# How Residue Replacements Change a Minibinder's Predicted Grip on an Alkaline-Shock Protein

Let us begin with the surface to be covered. The target is an alkaline-shock protein from an unclassified Candidatus Epulonipiscium, and the binder lies across one helix, several strands and the loops between them. Keep one caution in mind throughout: every structure and every outcome here is computed, a model's own estimate of how well the two proteins fit, and nothing has been measured.

Target sequence: MQRIANEQGDIEINEDVIASICGICAGECYGIVGMASRNVKDGIVKLLLRDNVTKGIAVKPNGDHIDIDFHIIVEYGTKISAVTDNLMHTIRYKLKEMLDLKVGTIKIFVEGVRVSY

Starting binder sequence: SLSFEDLSEEQLKEILEVQDEVAEEAGRKGKELSAQELADAIVEKTKNPEARKVLEELREEARKDPEKFPEIFGNLQEAYQRKNQ

In silico complex, binder last:
């Protein structure tokens, strides 16, 4: 459990809860096939299953706000820039709405371009 | 060493547009791309000499450390947003 500042003051929020909300939001975004993780030893990128999507999301406390890294696979035939812009706006809105959290930097790592399924 | 911070907003936007074109072309061909294949395609399609030079250096760094290939796209988006603020 981590202490993370928000607009109303310091609260205790589990980083896993934040990551879970982010994973659900990303899964609803058009053009995102899903979250991904990269195996450090062999470099293989795998699409994460529902219960493991948070492994593709890093929540990093940073003073009065949080920074978030997303590792995603994007659906081919989409505009990657539109997909990433939509994800960033959706995440900022959702975390403010649900948790009153101030979000700083969102960095999106595109691990690949694949078909859905 | 060079970075996206050395590029203008217009040059960064050109790279983002090339990125979108590569993804659209992959869709028409039914071909999946890794982060490395995406980076390679973007380098080949980027015409602006300064933008291409930055991309080539970042690709060479990623060839030594393949985990850096996906970082190219995160750093690109971040640099573009910083120039728009």
């Amino acid at each position: 459990m981590q202490r993370i500042a928000n607009e109303q003051g310091d609260i205790e929020i589990n980083e896993d809860v934040i990551a879970s909300i982010c994973g659900i939001c990303a899964g609803e975004c058009y053009g995102i096939v899903g979250m991904a993780s990269r195996n450090v030893k062999d470099g293989i990128v795998k699409l994460l299953l529902r219960d493991n999507v948070t492994k593709g999301i890093a929540v990093k406390p940073n003073g009065d706000h949080i920074d978030i890294d997303f590792h995603i696979i994007v659906e081919y035939g989409t505009k990657i820039s539109a997909v990433t812009d939509n994800l960033m706006h959706t995440i900022r809105y959702k975390l403010k709405e649900m948790l009153d959290l101030k979000v700083g930097t969102i960095k999106i790592f595109v691990e690949g371009v694949r078909v859905s399924y | 060493s060079l970075s996206f911070e050395d590029l203008s907003e217009e040059q960064l936007k050109e790279i983002l547009e090339v990125q979108d074109e590569v993804a659209e072309e992959a869709g028409r061909k039914g071909k999946e791309l890794s982060a490395q294949e995406l980076a390679d395609a973007i380098v080949e399609k980027t015409k602006n000499p300064e933008a291409r030079k930055v991309l080539e250096e970042l690709r060479e760094e990623a060839r030594k450390d393949p985990e850096k290939f996906p970082e190219i796209f995160g750093n690109l988006q971040e640099a573009y947003q910083r120039k728009n603020q």

What does this surface offer? The target's helix presents I80, S81, T84, D85, M88 and R92. A loop beside it carries Y76, G77, T78 and K79, and the strands add I108, F109, V110, V113 and R114. The surface is therefore mixed: greasy patches, charged residues and exposed backbone.

The starting binder, 85 residues long, meets it with three regions. On its helix 1, Q19 and A23 rest against the target's I80, while D20 hydrogen-bonds to S81 and to the backbone of I80 and S81. The loop after that helix and the start of helix 2 bring E32, L33, A35 and L38. Helix 4 brings P70, E71, F73, G74 and Q77. Now we change residues, always working from the current lead.

1. Consider A23L. The binder's A23, on helix 1, shares a backbone-to-backbone hydrogen bond with the target's G77 and rests against I80. After A23L, does the binder bind the target more or less avidly? Far less avidly, the model predicts, so the starting design remains the current lead. L23 has no reliably modelled position. Leucine is bulkier than alanine and wholly apolar, a combination that probably sits badly in this spot.

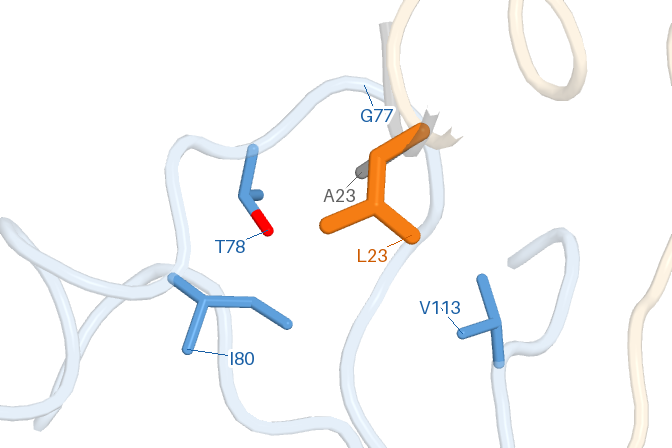
Close-up of A23L, with the old side chain gray, the new one orange, and the target's G77, T78, I80 and V113 blue. The close-ups each come from a single predicted structure, whose polar contacts are dashed; the text follows the consensus of the predictions, so the two can differ.

2. Next comes E67Q, on the binder's helix 4, where E67 has only loose contact with the target's R38 and V40. Would swapping the current lead for the E67Q variant improve our predicted hit? No, it is a lateral change, and the lead stays. Q67 still lies loosely near R38. The replacement removes a negative charge but keeps the size, and a contact this slight probably has little to lose.

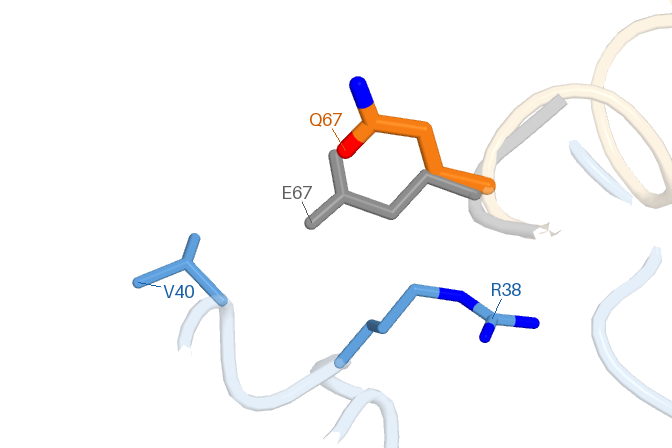
Close-up of E67Q beside the target's R38 and V40.

3. Now G74D. The binder's G74, on helix 4, joins backbone to backbone with the target's I108 through a hydrogen bond. Does G74D do anything to binding at all? Yes, it is predicted to weaken it greatly, and the lead is kept. The model cannot place D74 with confidence. Glycine has no side chain, so a likely reason is that aspartate brings bulk and charge to a place where the two backbones meet closely.

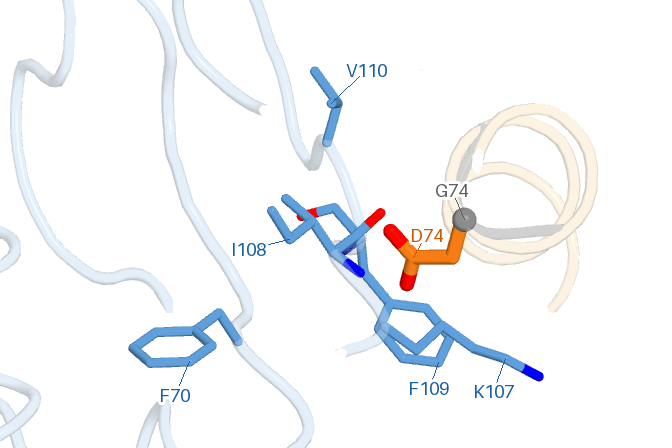
Close-up of G74D, laid onto the earlier design's pose, with the target's F70, K107, I108, F109 and V110.

4. Turn to G27Y, on helix 1, where the binder's G27 just grazes the target's Y76 and G77. Tell me plainly whether G27Y helps or harms the binder's binding. It harms it, by the model's reckoning, and the lead does not change. No dependable contacts can be assigned to Y27. Tyrosine is a very large substitute for glycine, and crowding against the nearby loop is a reasonable inference.

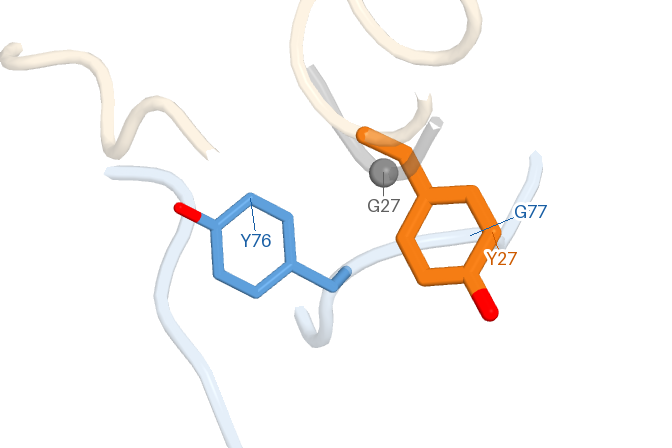
Close-up of G27Y near the target's Y76 and G77.

5. This round makes two replacements, A26M and E78Q. The binder's A26, on helix 1, lies loosely by the target's Y76; E78, on helix 4, lies loosely by T105 and K107. With both in place, is the binder expected to hold on more or less avidly? Less avidly, it seems, so the lead survives. Neither new residue is placed reliably. One replacement adds bulk and the other removes a charge, but they came together, so the loss cannot be assigned to either.

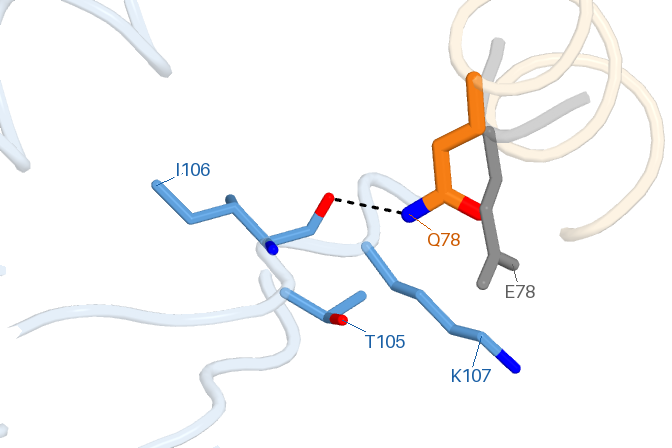
Close-up of E78Q, one of the round's two replacements, with the target's T105, I106 and K107.

6. Back to helix 4 for G74Q. The residue being replaced is again the glycine whose backbone hydrogen-bonds with that of the target's I108. Would swapping the current lead for the G74Q variant improve our hit? No, a large setback is predicted, and the lead stays. Q74 has no trustworthy position. Glutamine is uncharged, so charge alone cannot explain the losses seen here; the presence of any sizeable side chain is the simpler inference.

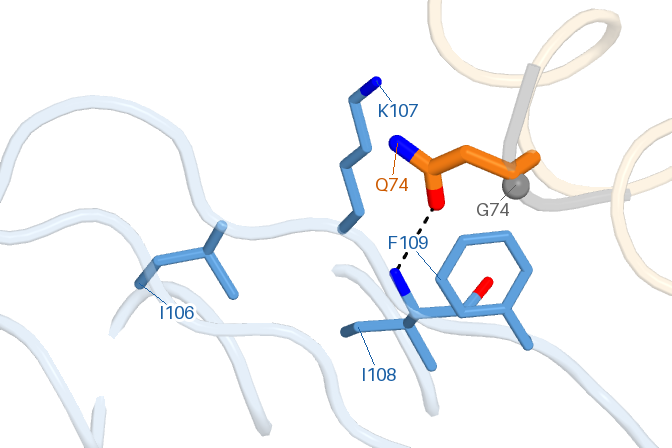
Close-up of G74Q with the target's I106, K107, I108 and F109.

7. Two replacements again: E32M and Q81F. The binder's E32, in the loop after helix 1, lies against the target's R114 and hydrogen-bonds through its side chain to the backbone of V115. Q81, on helix 4, is loosely near D85 and M88. Does the pair do anything to binding at all? Yes, the model expects it to weaken, and the lead is retained. Both new residues are left without a clear position. Methionine cannot replace glutamate's charge or its hydrogen bond, which may matter, but the effect of Q81F is not separated from it.

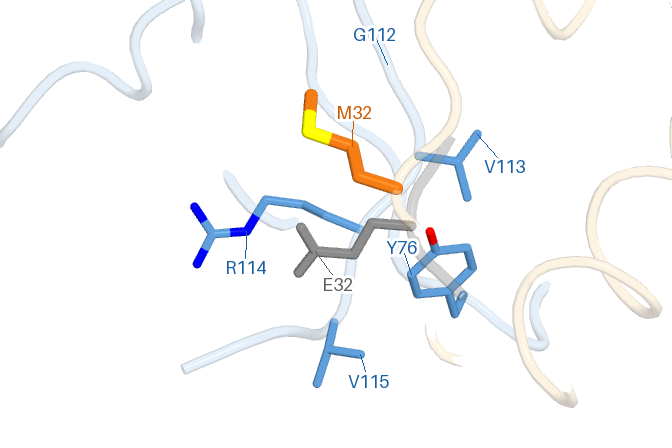
Close-up of E32M, one of the round's two replacements, with the target's Y76, G112, V113, R114 and V115.

8. Here position 23 takes a polar residue, A23N. The alanine touches the target's I80 and pairs backbone to backbone with G77. Tell me plainly whether A23N helps or harms the binder's binding. It helps, and by a large predicted margin, so this variant becomes the current lead. N23 keeps the G77 pairing, and its side chain hydrogen-bonds to T78 and to the backbone of E75 and T78. It also rests against Y76, I80 and V113. Asparagine is compact and polar, which likely suits a spot lined with exposed backbone.

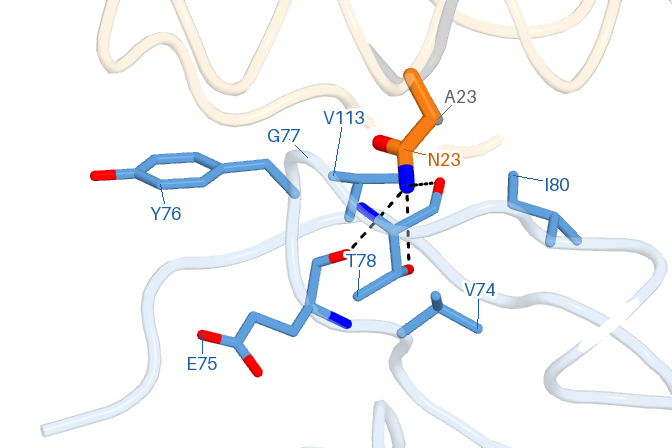
Close-up of A23N with the target's V74, E75, Y76, G77, T78, I80 and V113.

9. From that lead, we make Q19M and N23H together on helix 1. The binder's Q19 leans on the target's I80; N23 holds the hydrogen bonds just described. After both replacements, does the binder bind the target more or less avidly? Far less avidly, according to the prediction, and the lead remains. Neither M19 nor H23 settles convincingly. Histidine is polar too, but its ring is larger than asparagine's side chain and may not fit the same bonds. Since Q19 changed as well, the blame stays shared.

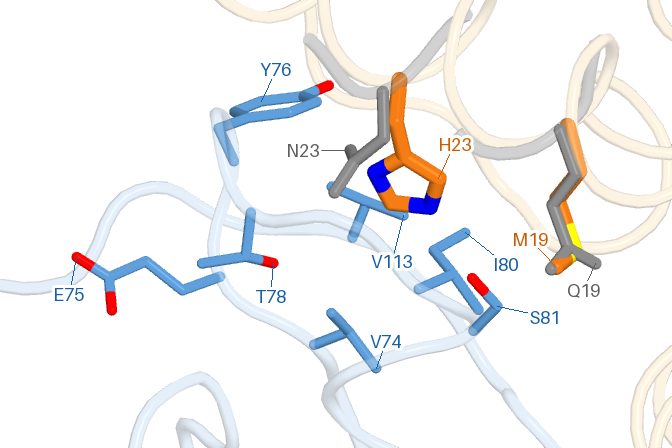
Close-up of N23H and Q19M with the target's V74, E75, Y76, T78, I80, S81 and V113.

10. V43I sits on the binder's helix 2, at a position with no steady contact with the target. Would swapping the current lead for the V43I variant improve our hit? Yes, a plain improvement is predicted, and V43I is carried forward. I43 still touches nothing on the target. Elsewhere, the binder's L16 and D20 now meet S81 and L38 meets V110, while P70 loses F109. Isoleucine is only slightly larger than valine, and the contacts do not show how it brings about these shifts.

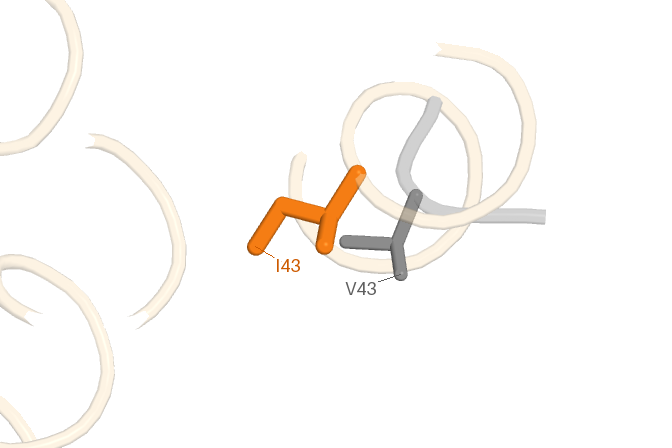
Close-up of V43I, where no target residue is close enough to be drawn.

11. A39F is also on helix 2, and A39 likewise has no steady contact with the target. Does A39F do anything to binding at all? Yes, it is predicted to weaken it severely, and the lead holds. F39 makes no steady contact either. The binder's P70 gains F109 and a backbone pairing with V110, and E71 gains a salt bridge with K107, but L16 and D20 lose S81 and L38 loses V110. A bulky ring in place of a small alanine may shift the binder's own packing, though the contacts alone do not prove it.

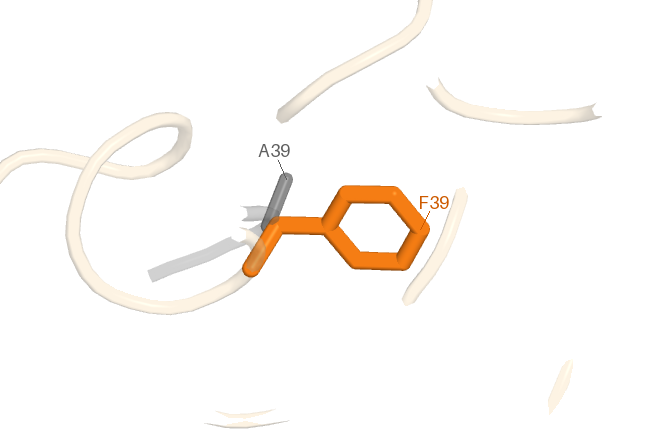
Close-up of A39F, where no target residue is close enough to be drawn.

12. Try Q19E, alone this time. The binder's Q19, on helix 1, lies against the target's I80. Tell me plainly whether Q19E helps or harms the binder's binding. It harms it, and badly, in the model's view; the lead is unchanged. E19 cannot be positioned with any assurance. Glutamate is almost the same size as glutamine, so the added negative charge beside a greasy isoleucine is the likely problem.

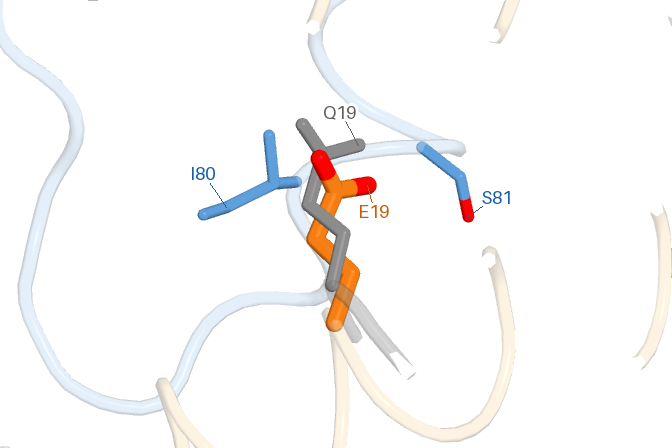
Close-up of Q19E with the target's I80 and S81.

13. N23L and G30Y arrive together. The binder's N23 holds its hydrogen bonds to the target's E75, G77 and T78, while G30, in the loop after helix 1, only skims Y76. With both replaced, is binding more or less avid? Much less avid, the prediction says, and the lead stands. Both L23 and Y30 lack a settled position. Leucine cannot make asparagine's side-chain hydrogen bonds, a plausible part of the loss, but G30Y may contribute too.

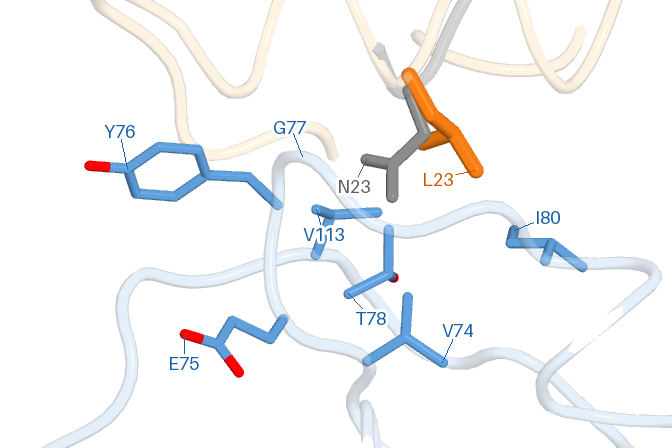
Close-up of N23L, one of the round's two replacements, with the target's V74, E75, Y76, G77, T78, I80 and V113.

14. Now E32L by itself. In the current lead, the binder's E32 lies against the target's Y76 and R114, and its side chain hydrogen-bonds to the backbone of V115. Would swapping in the E32L variant improve our hit? No, a large setback is predicted, so the lead is kept. L32 finds no reliable place in the model. Leucine has neither the charge to suit R114 nor a polar group for V115, and that probably accounts for the loss.

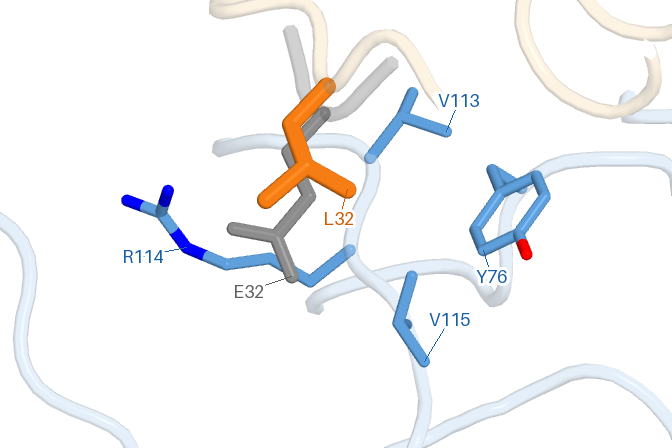
Close-up of E32L with the target's Y76, V113, R114 and V115.

15. The next pair is G30H and F69W. The binder's G30 is loosely near the target's Y76; F69, on helix 4, has no steady contact with the target. Does the pair do anything to binding at all? Yes, it is predicted to strengthen it, and the double variant becomes the current lead. H30 stays loosely near Y76, and W69 still makes no steady contact. Elsewhere, P70 regains F109 and Q77 gains a hydrogen bond to the backbone of S81. The contacts do not say which replacement is responsible.

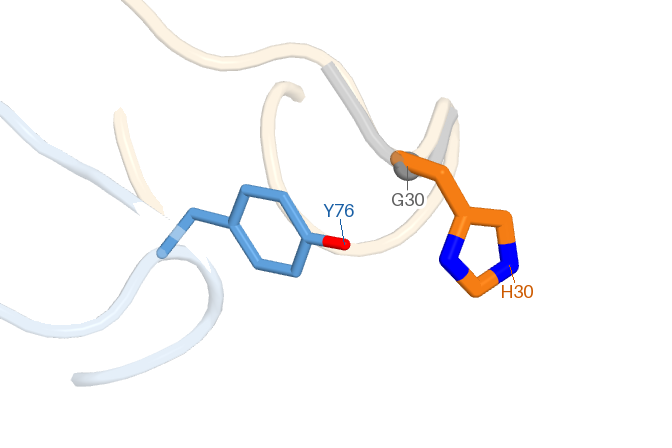
Close-up of G30H, one of the round's two replacements, with the target's Y76.

16. D20L and K31R come next. The binder's D20, on helix 1, touches the target's K79 and S81 and hydrogen-bonds to S81 and to the backbone of I80 and S81. K31, in the following loop, lies loosely near Y76. Tell me plainly whether the pair helps or harms. It harms, with a large predicted loss, and the lead is retained. Neither newcomer is modelled with certainty. Leucine cannot form aspartate's hydrogen bonds or offer K79 a negative charge, which is a likely factor, though K31R is not ruled out.

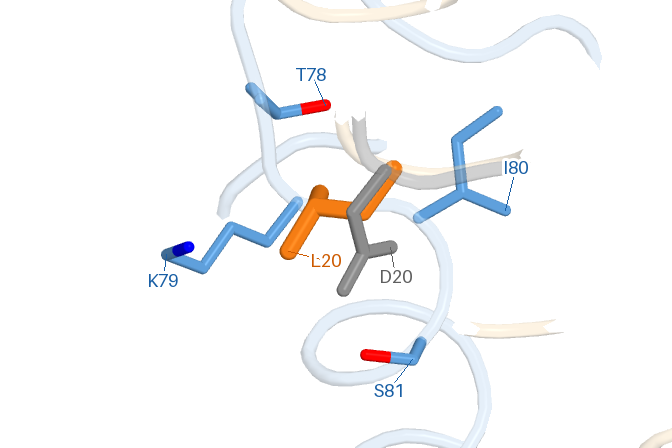
Close-up of D20L, one of the round's two replacements, laid onto the earlier design's pose with the target's T78, K79, I80 and S81.

17. L38W is on helix 2, where the binder's L38 rests against the target's I80 and V110. After L38W, does the binder bind the target more or less avidly? Far less avidly, as modelled, and the lead stays put. W38 has no firm position. Tryptophan is also largely apolar, so its much greater size is the more likely trouble.

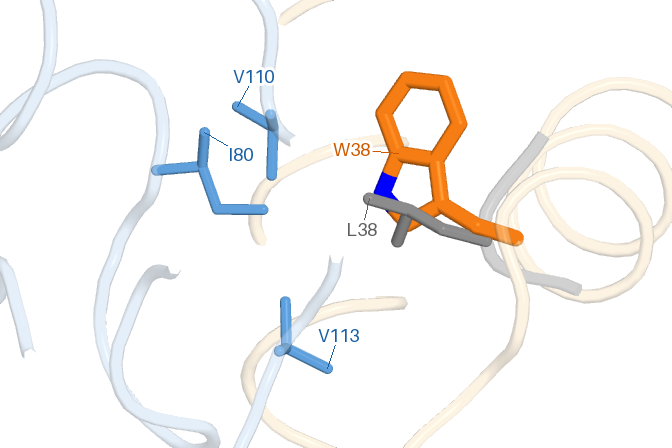
Close-up of L38W, laid onto the earlier design's pose, with the target's I80, V110 and V113.

18. Finally, E78K on helix 4. In the current lead, the binder's E78 forms a salt bridge with the target's R92 and rests against M88 and T105. Would swapping the current lead for the E78K variant improve our hit? No, a severe setback is predicted, and the lead is not replaced. K78 is left without a dependable position. Lysine reverses the charge, so a favorable pairing with R92 would likely become repulsion.

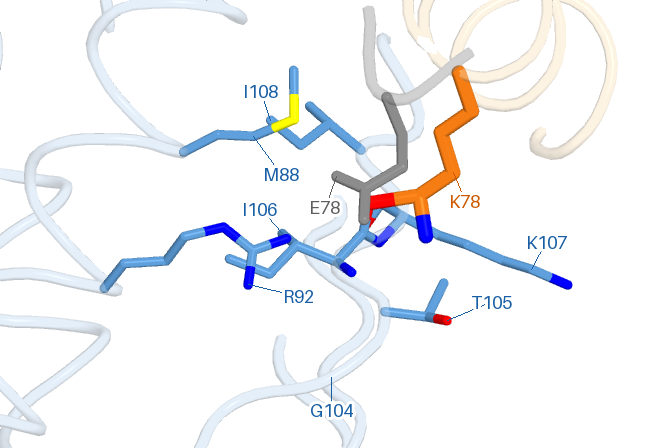
Close-up of E78K with the target's M88, R92, G104, T105, I106, K107 and I108.

So which design finishes ahead? It is the lead from round 15, carrying A23N, V43I, G30H and F69W, and its predicted binding is far stronger than the starting design's.

Final binder sequence: SLSFEDLSEEQLKEILEVQDEVNEEAGRKHKELSAQELADAIIEKTKNPEARKVLEELREEARKDPEKWPEIFGNLQEAYQRKNQ

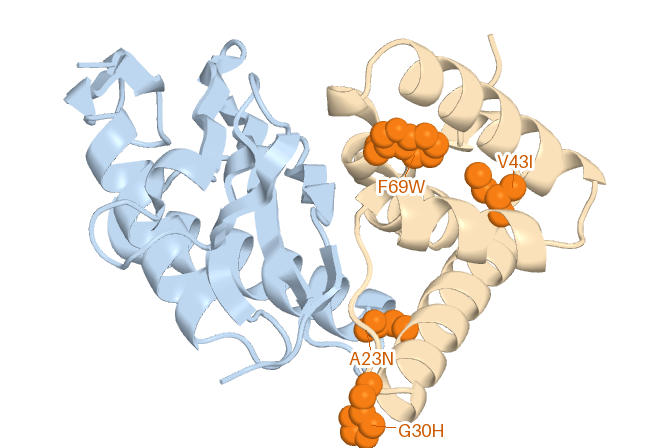
The whole final complex, with the target pale blue, the binder pale orange, and the side chains that differ from the start shown as orange spheres.

What, then, does this target want from a binder? On helix 1, the predictions favor a compact polar residue at position 23, where asparagine reaches the target's T78 and the backbone around it. Leucine does poorly there on its own, and histidine does poorly in company with Q19M. Position 19 favors neutral glutamine against I80, since glutamate alone costs a great deal. Aspartate at 20 appears valuable for S81 and K79, though its only test also changed K31. Position 27 favors glycine over tyrosine.

In the loop, position 32 calls for an acidic, hydrogen-bonding side chain facing R114 and V115; leucine alone is a large loss, and methionine also falls short, alongside Q81F. At 38, a medium-sized greasy residue suits I80 and V110, and tryptophan seems too big.

On helix 4, position 74 favors glycine, where the backbone meets I108; both side chains tried there fail by a wide margin. Position 78 favors a negative charge near R92, most clearly against lysine. Position 67, at the edge, tolerates the loss of its charge.

Do not ignore residues that never steadily touch the target. V43I is predicted to help and A39F to hurt badly, while G30H and F69W help as a pair whose shares remain unknown. In short, the predictions favor matching the target's charges and exposed backbone with compact polar groups, keeping greasy contacts modest in size, and avoiding bulk where the backbones meet.